Mutating a minibinder against (d)CMP kinase

The target is (d)CMP kinase from Nitrososphaerota.

Target sequence: MARKKILILISGLAASGKSTLSKRLASTLGINYYSGGDALRRLAMSQGFSPVGKKWWDTEEGMRFLSMRQQDPMFDKKVDEELKKIAGEGSAVIDSWVLPWLIDEGFKIWLKTSVEARARRMQRRDKISFEEAVRVIQERDRKNQDLYYSLYGIKLGEDLKPFHLVLDTSNLGAEAVYKIVLTAVKQYFRLR

Starting minibinder: MKLPAFFFVVLDEDGNEVGKALIREMGDGDYELKMKKPDSVKDDHWVMTGVSDFQEDDLKIKQ

Predicted complex (target, then binder):
């Protein structure tokens, strides 16, 4: 039963495009896609919540669940443990902030994207000003950098030693990013 | 031909450059990989260094 496991871990800072790339790559390869949000939903379900739909996080129920994050210092580690379980179960593309540092398995990709490029992507996606996009991105990056440094001593975006592919996407469109990554994945896993 | 090529250095686990790689768009929209590194390098890291039109003399690729 020598089935080849295809595990691909994609990370990057806010608005780097990791979710879009991960979904497309998973579809092309015919394997599952998972995100940190999927792990978060699984944790919520295990605690008796019913997290249905993208807007659930804005409901009273969703806010109660997320308030547990502030009260439980192990909360984010529990979410990361759900991602580790997913990675251990079979082939997947997993888009996450920190999983590439936490396990020694999978083909690991960092999307290195300038604040300017990420802000322009957010501006187009969310239809906000460039200046507001920059503020949102910097705040999200700072919060996640602080969180993961506190939890694991990881300098998110600075220590890129775990990654097999570091791709500067600042001046690349989504199609080029996808084609480059797919080419590298096929080489790594020896696919046709 | 003026199709984009994407250049990488291949690093060993200590961060030393041990090779070069090139991924380029073919005329039909498919991409191909050319690589020059020692056969002994297994756990390489690819760090993108640039983008330009493909030039054959940028890499000597063994067929």
């Amino acid at each position: 039963m020598a089935r080849k496991k295809i595990l691909i871990l994609i990370s990057g800072l806010a608005a780097s495009g990791k979710s879009t790339l991960s979904k497309r790559l998973a579809s092309t390869l015919g394997i599952n896609y998972y995100s940190g949000g999927d792990a978060l939903r699984r944790l919520a379900m295990s605690q008796g919540f019913s997290p249905v739909g993208k807007k659930w996080w804005d409901t009273e129920e969703g806010m109660r669940f997320l308030s547990m994050r502030q009260q439980d210092p192990m909360f984010d580690k529990k979410v990361d443990e759900e991602l580790k379980k997913i990675a251990g179960e079979g082939s997947a593309v997993i888009d996450s902030w920190v999983l590439p540092w936490l396990i020694d398995e999978g083909f690991k990709i960092w999307l290195k994207t300038s604040v300017e490029a990420r802000a322009r992507r957010m501006q187009r996606r969310d239809k906000i000003s460039f200046e507001e996009a920059v503020r949102v991105i910097q705040e999200r990056d700072r919060k996640n950098q602080d969180l993961y440094y506190s939890l694991y001593g990881i300098k998110l975006g600075e220590d890129l030693k775990p990654f097999h592919l570091v791709l500067d996407t600042s001046n690349l469109g989504a199609e080029a990013v996808y084609k480059i990554v797919l080419t590298a994945v096929k080489q790594y896993f020896r696919l046709r | 031909m003026k199709l984009p090529a994407f250049f990488f250095v291949v690093l060993d686990e200590d961060g030393n450059e041990v090779g070069k790689a090139l991924i380029r768009e073919m005329g039909d929209g498919d991409y191909e990989l050319k690589m020059k590194k020692p056969d002994s390098v297994k756990d390489d890291h690819w760090v993108m260094t640039g983008v330009s039109d493909f030039q054959e003399d940028d890499l000597k690729i063994k067929q």

All structures and outcomes here come from computational prediction, and none has been measured.

The first variant carries E32N, in the binder's third strand, where the glutamate only grazes the target's T183. Is this mutation likely to hurt the interaction?

Result: No, predicted binding stays about the same. The asparagine grazes T183 too. Elsewhere, binder D43 gains a salt bridge to target R190 and binder M48 settles against target L165, with no clear net benefit. The starting sequence remains the working design.

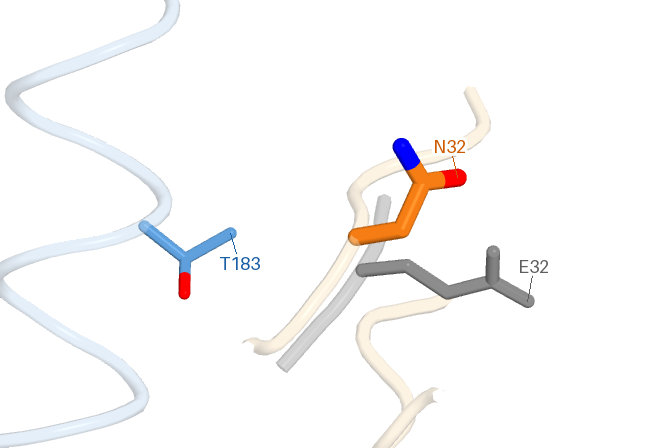
E32N beside target T183, with the old side chain in gray, the new one in orange and the target in blue. In every panel, a dashed line is a polar contact in that particular model; the discussion ignores those that don't recur across predictions.

G29W puts a tryptophan in the same strand, replacing a glycine that lightly touches target K179. Would this count as an affinity-maturing change?

Result: No, it erodes predicted affinity and is dropped. The variant cannot be placed reliably on the target, so any explanation is tentative. There may be too little room for tryptophan, or the backbone may need glycine's unusual freedom to bend.

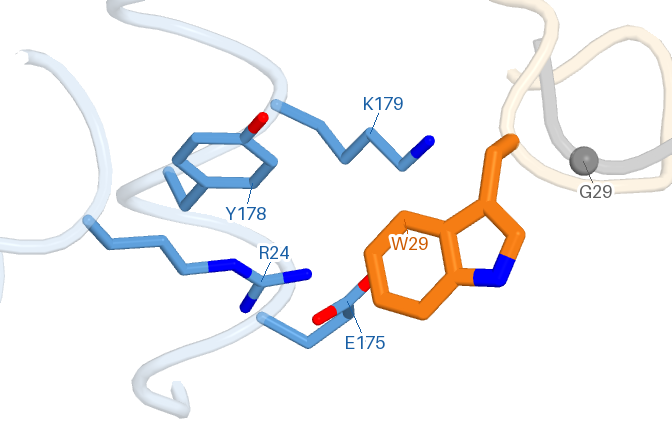
G29W laid onto the working design's pose, with target R24, E175, Y178 and K179.

W46N alters the binder's fourth strand. W46 makes backbone-to-backbone hydrogen bonds with target H164 and V166 and rests against L165. What is the expected outcome relative to the working design?

Result: Binding is likely impaired, so the tryptophan stays. No dependable bound structure emerges. Asparagine has the same backbone groups, but its short polar side chain is probably a poor neighbor for the target's leucine, and it tends to be less comfortable in a strand.

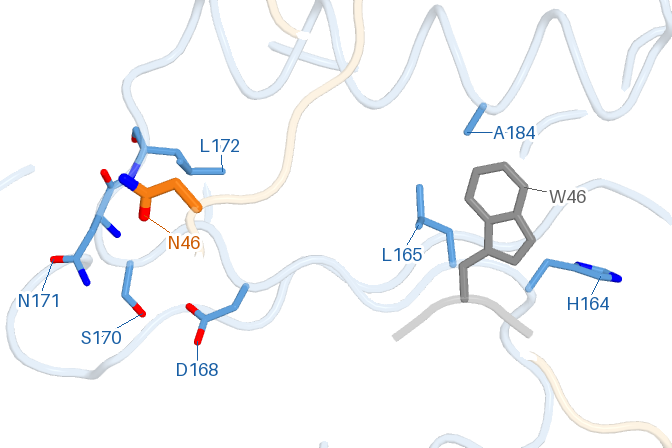
W46N overlaid on the working design's pose, among target residues including H164, L165 and A184.

Y31R swaps tyrosine for arginine in the third strand, where Y31 lies against the target's helical residues K179, I180 and T183. Does this variant bind more tightly than the working design?

Result: No, modelled binding is weaker, and the mutation is set aside. The new contacts are uncertain. An aromatic ring offers a broad face to I180 and the hydrocarbon stem of K179, whereas arginine plausibly covers them less well and brings a positive charge near the lysine.

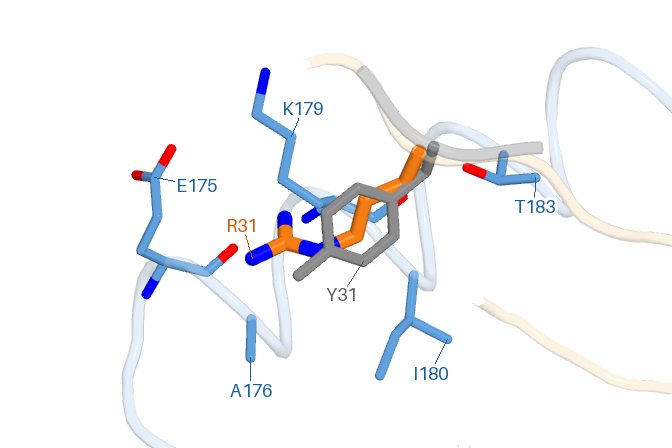
Y31R superimposed on the working design's pose, near target residues including K179, I180 and T183.

M48R places an arginine in the fourth strand. The methionine pairs its backbone with target V166 and nestles against L167, D168 and L172. What is the consequence for binding?

Result: Reduced binding is predicted, and M48 is retained. Arginine could in principle pair with target D168, but the variant has no trustworthy pose to show it. Pushing a charge against the target's leucines may cost more than such a pairing would return.

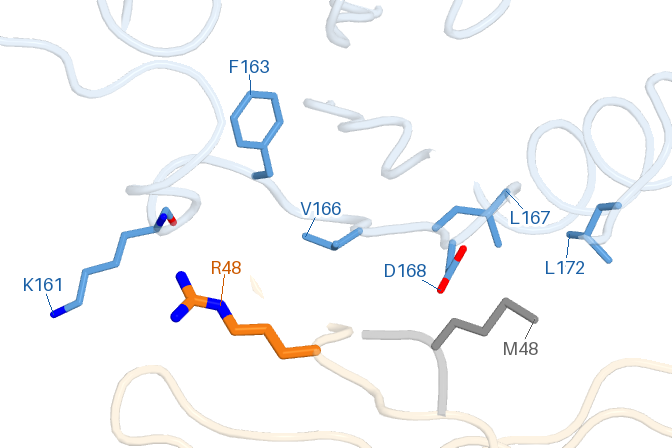
M48R laid onto the working design's pose, with target residues including V166, L167, D168 and L172.

P4R changes the binder's first strand, where the proline has no consistent contact with the target. Does it reduce affinity?

Result: No, predicted affinity rises sharply, and P4R joins the working design. The arginine only brushes target N171, L172 and A176, which hardly explains so large an effect. Removing proline may let the strand form more regularly, and a positive charge may suit a region with the target's acidic D168 and E175 nearby.

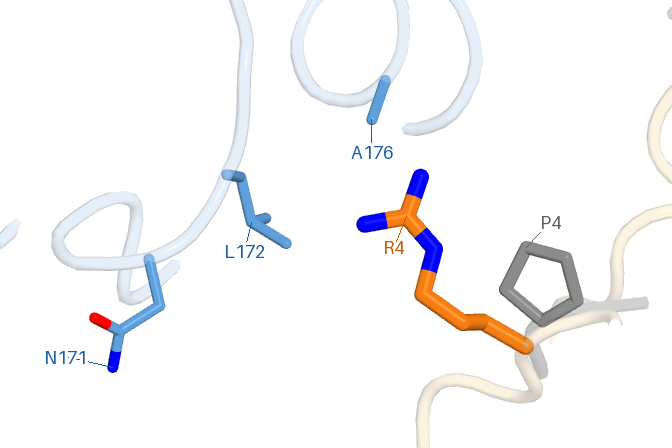
P4R with target N171, L172 and A176.

D44S falls in a binder loop, where the aspartate makes only glancing contact with target H164. Is the interaction likely to suffer?

Result: Yes, it is predicted to weaken, so the serine is not kept. It touches H164 just as lightly, and the contacts leave the loss unexplained.

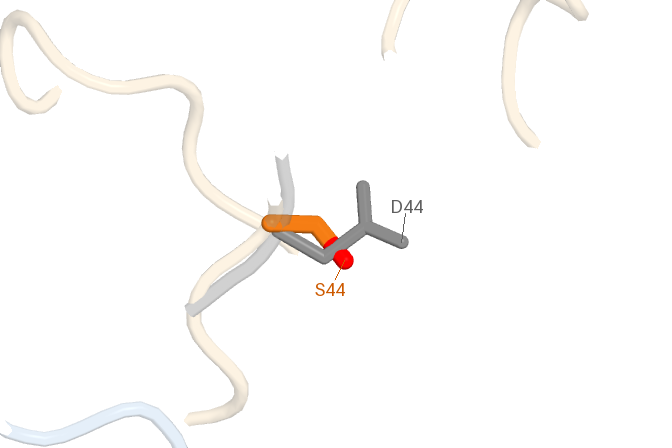
D44S, with no target residue close enough to be drawn.

W46F trades tryptophan for a smaller aromatic residue. In the working design, W46 has its backbone bonds to target H164 and V166 and now leans on A184 and Q187 as well as L165. Would this mutation mature affinity?

Result: No, computed affinity falls, and the working design stands. Phenylalanine keeps the backbone bonds and the L165 contact, and binder Y31 gains packing against target T183. The contacts with A184 and Q187 disappear, so a rigid ring that no longer reaches the helix may be an awkward fit.

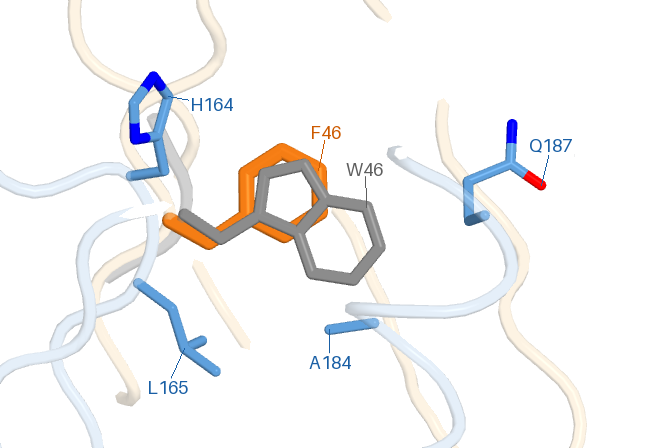
W46F with target H164, L165, A184 and Q187.

F8I exchanges one hydrophobic residue for another in the first strand, where F8 sits against target L165 and L167. How is binding expected to compare with the working design?

Result: It is likely to be severely impaired, and F8 stays. The prediction settles on no reliable arrangement of the complex. Isoleucine is shorter and branches close to the backbone, so it probably cannot span both leucines as the flat ring does.

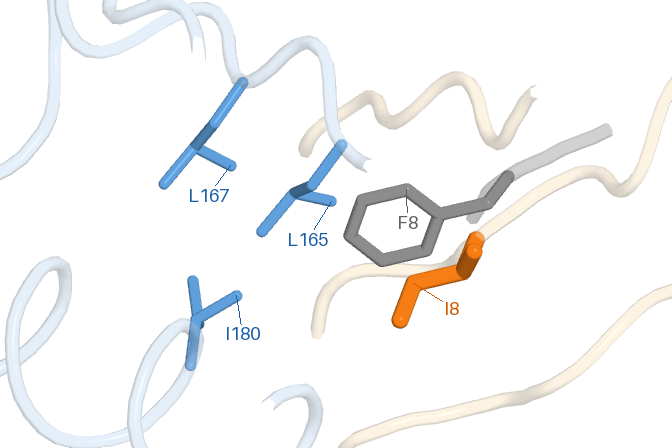
F8I overlaid on the working design's pose, with target L165, L167 and I180.

M48R is now made in the design that carries R4. Here the methionine bonds to the backbone of target V166 and presses against L167 and D168. Does this variant bind more tightly than the working design?

Result: No, predicted binding is far weaker, and the mutation is discarded. Once again the bound structure is uncertain. Losses in both backgrounds suggest that the trouble is local, with the patch around target L167 preferring an uncharged, hydrophobic partner.

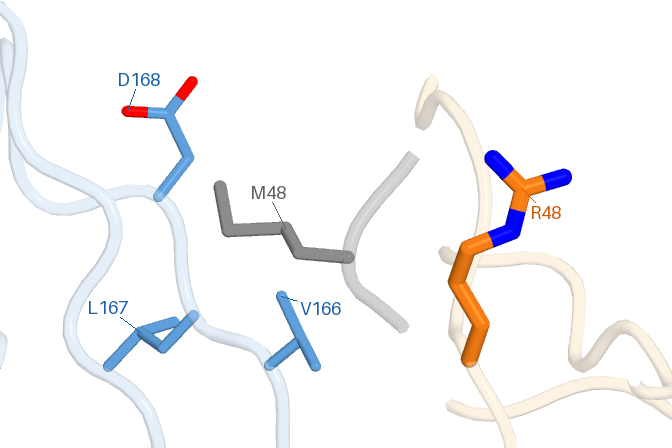
M48R superimposed on the working design's pose, with target V166, L167 and D168.

R4E reverses the charge at binder position 4, where arginine skims target N171, L172 and A176. What does that mean for binding?

Result: Modelled binding is greatly reduced, so R4 remains. Glutamate makes no lasting contact with the target. Since it also frees the strand of proline, that alone seems insufficient to explain arginine's advantage. Positive charge or longer reach probably matters too.

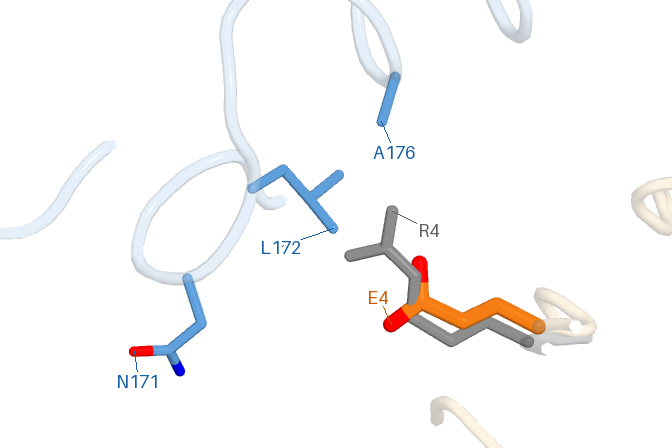
R4E with target N171, L172 and A176.

W46L puts an aliphatic side chain in place of the tryptophan that contacts target L165, A184 and Q187 and pairs with the backbone of H164 and V166. Does it lower affinity?

Result: No, predicted affinity increases, and W46L is carried forward alongside P4R. Leucine preserves the backbone bonds but loses the tryptophan's packing contacts. Binder Y31 gains packing against target T183, yet that also happens with W46F, so the contacts do not explain the gain. Perhaps leucine lets the strands sit together more comfortably than either ring does, while avoiding asparagine's polarity.

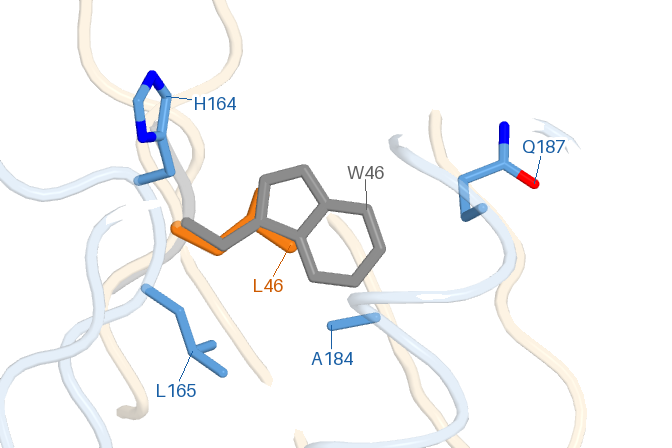
W46L with target H164, L165, A184 and Q187.

D44P returns to the binder loop, replacing the aspartate that just reaches target H164. Is proline here likely to harm the interaction?

Result: No, it is predicted to help, and D44P enters the working design. Proline's own contact with H164 is equally slight, but the neighboring binder residue H45 now packs against that histidine. Serine fares worse at this position, so simply removing the charge is an unlikely explanation. Proline's restricted backbone may hold the loop in a shape that presents H45 to the target.

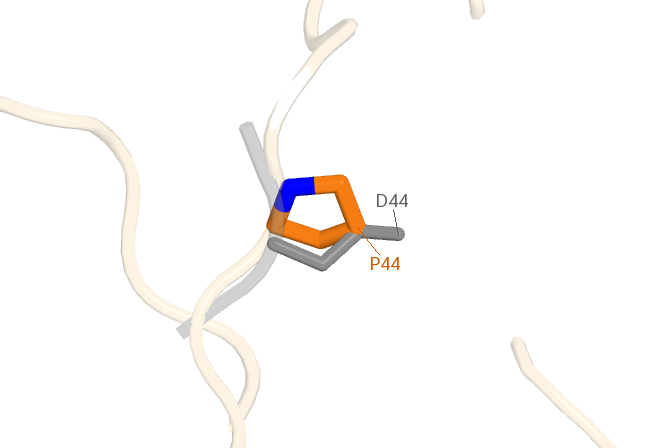
D44P, with no target residue near enough to appear.

G27E adds an acidic side chain at a binder loop position where glycine has no regular contact with the target. Would this qualify as affinity maturation?

Result: No, computed affinity stays roughly flat, and the glycine is kept. Glutamate finds no stable partner on the target either, which suggests that this position lies outside the binding surface.

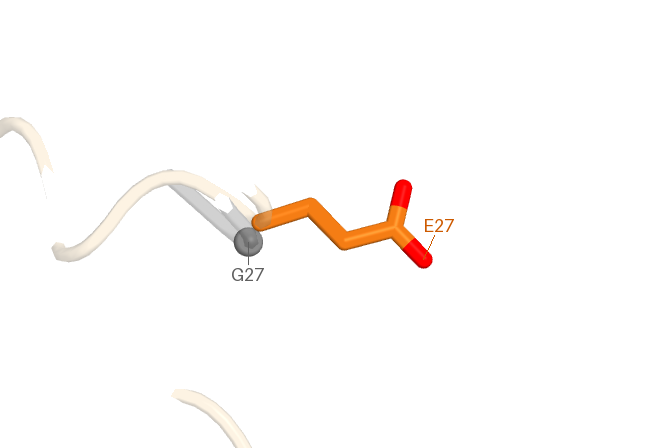
G27E, with no target residue within drawing distance.

L33N introduces a polar side chain of similar size in the third strand, where leucine rests on target Q187. What outcome is expected against the working design?

Result: Binding is likely to be much poorer, so L33 stays. Asparagine still lies against Q187, so a lost contact is not the explanation. Leucine may supply nonpolar surface that an amide cannot, or help stabilize the binder's own sheet.

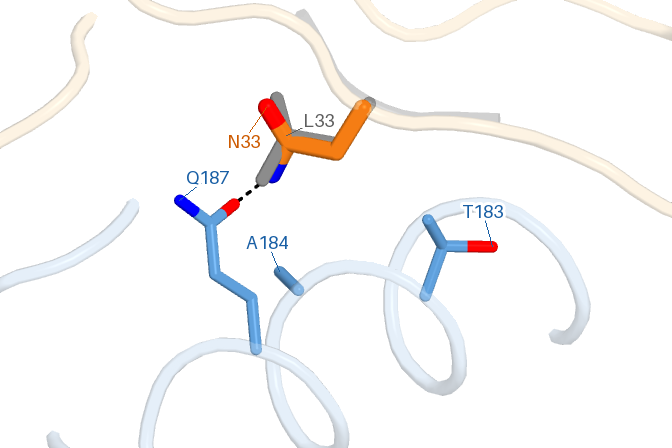
L33N with target T183, A184 and Q187.

H45K changes the fourth strand, where histidine hydrogen-bonds to the backbone of target K161 and F163 and fits against P162, F163 and H164. Does the lysine variant bind more tightly?

Result: No, predicted binding is essentially unchanged, and H45 is retained. Lysine keeps the bond to K161 and the packing against F163 and H164, but loses the F163 bond and the P162 contact. What remains is apparently enough for this target loop.

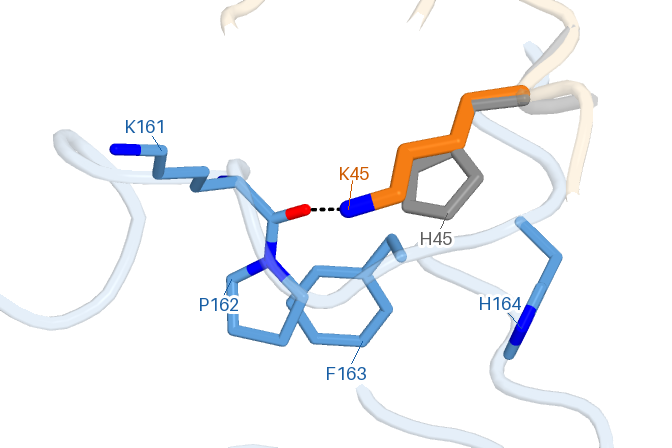
H45K with target K161, P162, F163 and H164.

The best design overall combines P4R, D44P and W46L. It is predicted to bind far better than the starting sequence, and its interface is modelled with confidence.

Final minibinder: MKLRAFFFVVLDEDGNEVGKALIREMGDGDYELKMKKPDSVKDPHLVMTGVSDFQEDDLKIKQ

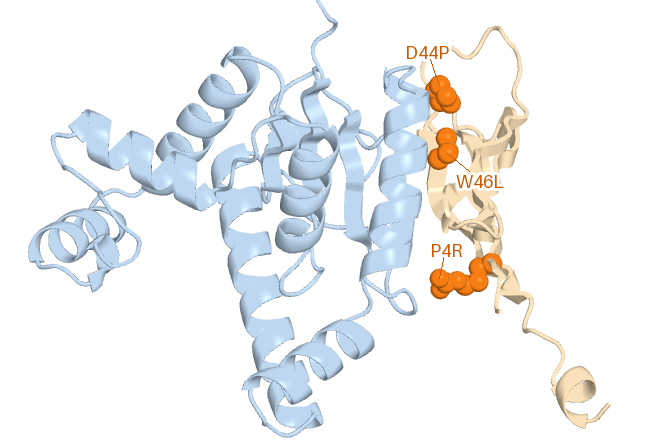
The whole final complex, with the target in pale blue, the binder in pale orange and the side chains that differ from the start as orange spheres.

For this target, the predictions favor a binder that pairs a strand with the backbone of H164 and V166, here through binder positions 46 and 48, and covers the adjoining hydrophobic surface. Binder F8 and M48 meet the target's strand around L167, while binder Y31 and L33 follow its helix from K179 to Q187. The preferred side chains are aromatic at 8 and 31 and nonpolar at 33 and 48. At 46, leucine does better than tryptophan, which in turn beats phenylalanine and asparagine. Binder F6, I23 and V47 add further packing, though no variant tests them.

Around that core, the predictions favor arginine at binder position 4 and proline at 44, even though both scarcely touch the target. They accept histidine or lysine at 45 and are indifferent to the mutations tried at 27 and 32. They argue against arginine at 31 or 48, asparagine at 33 or 46, isoleucine at 8, tryptophan at 29, serine at 44 and glutamate at 4.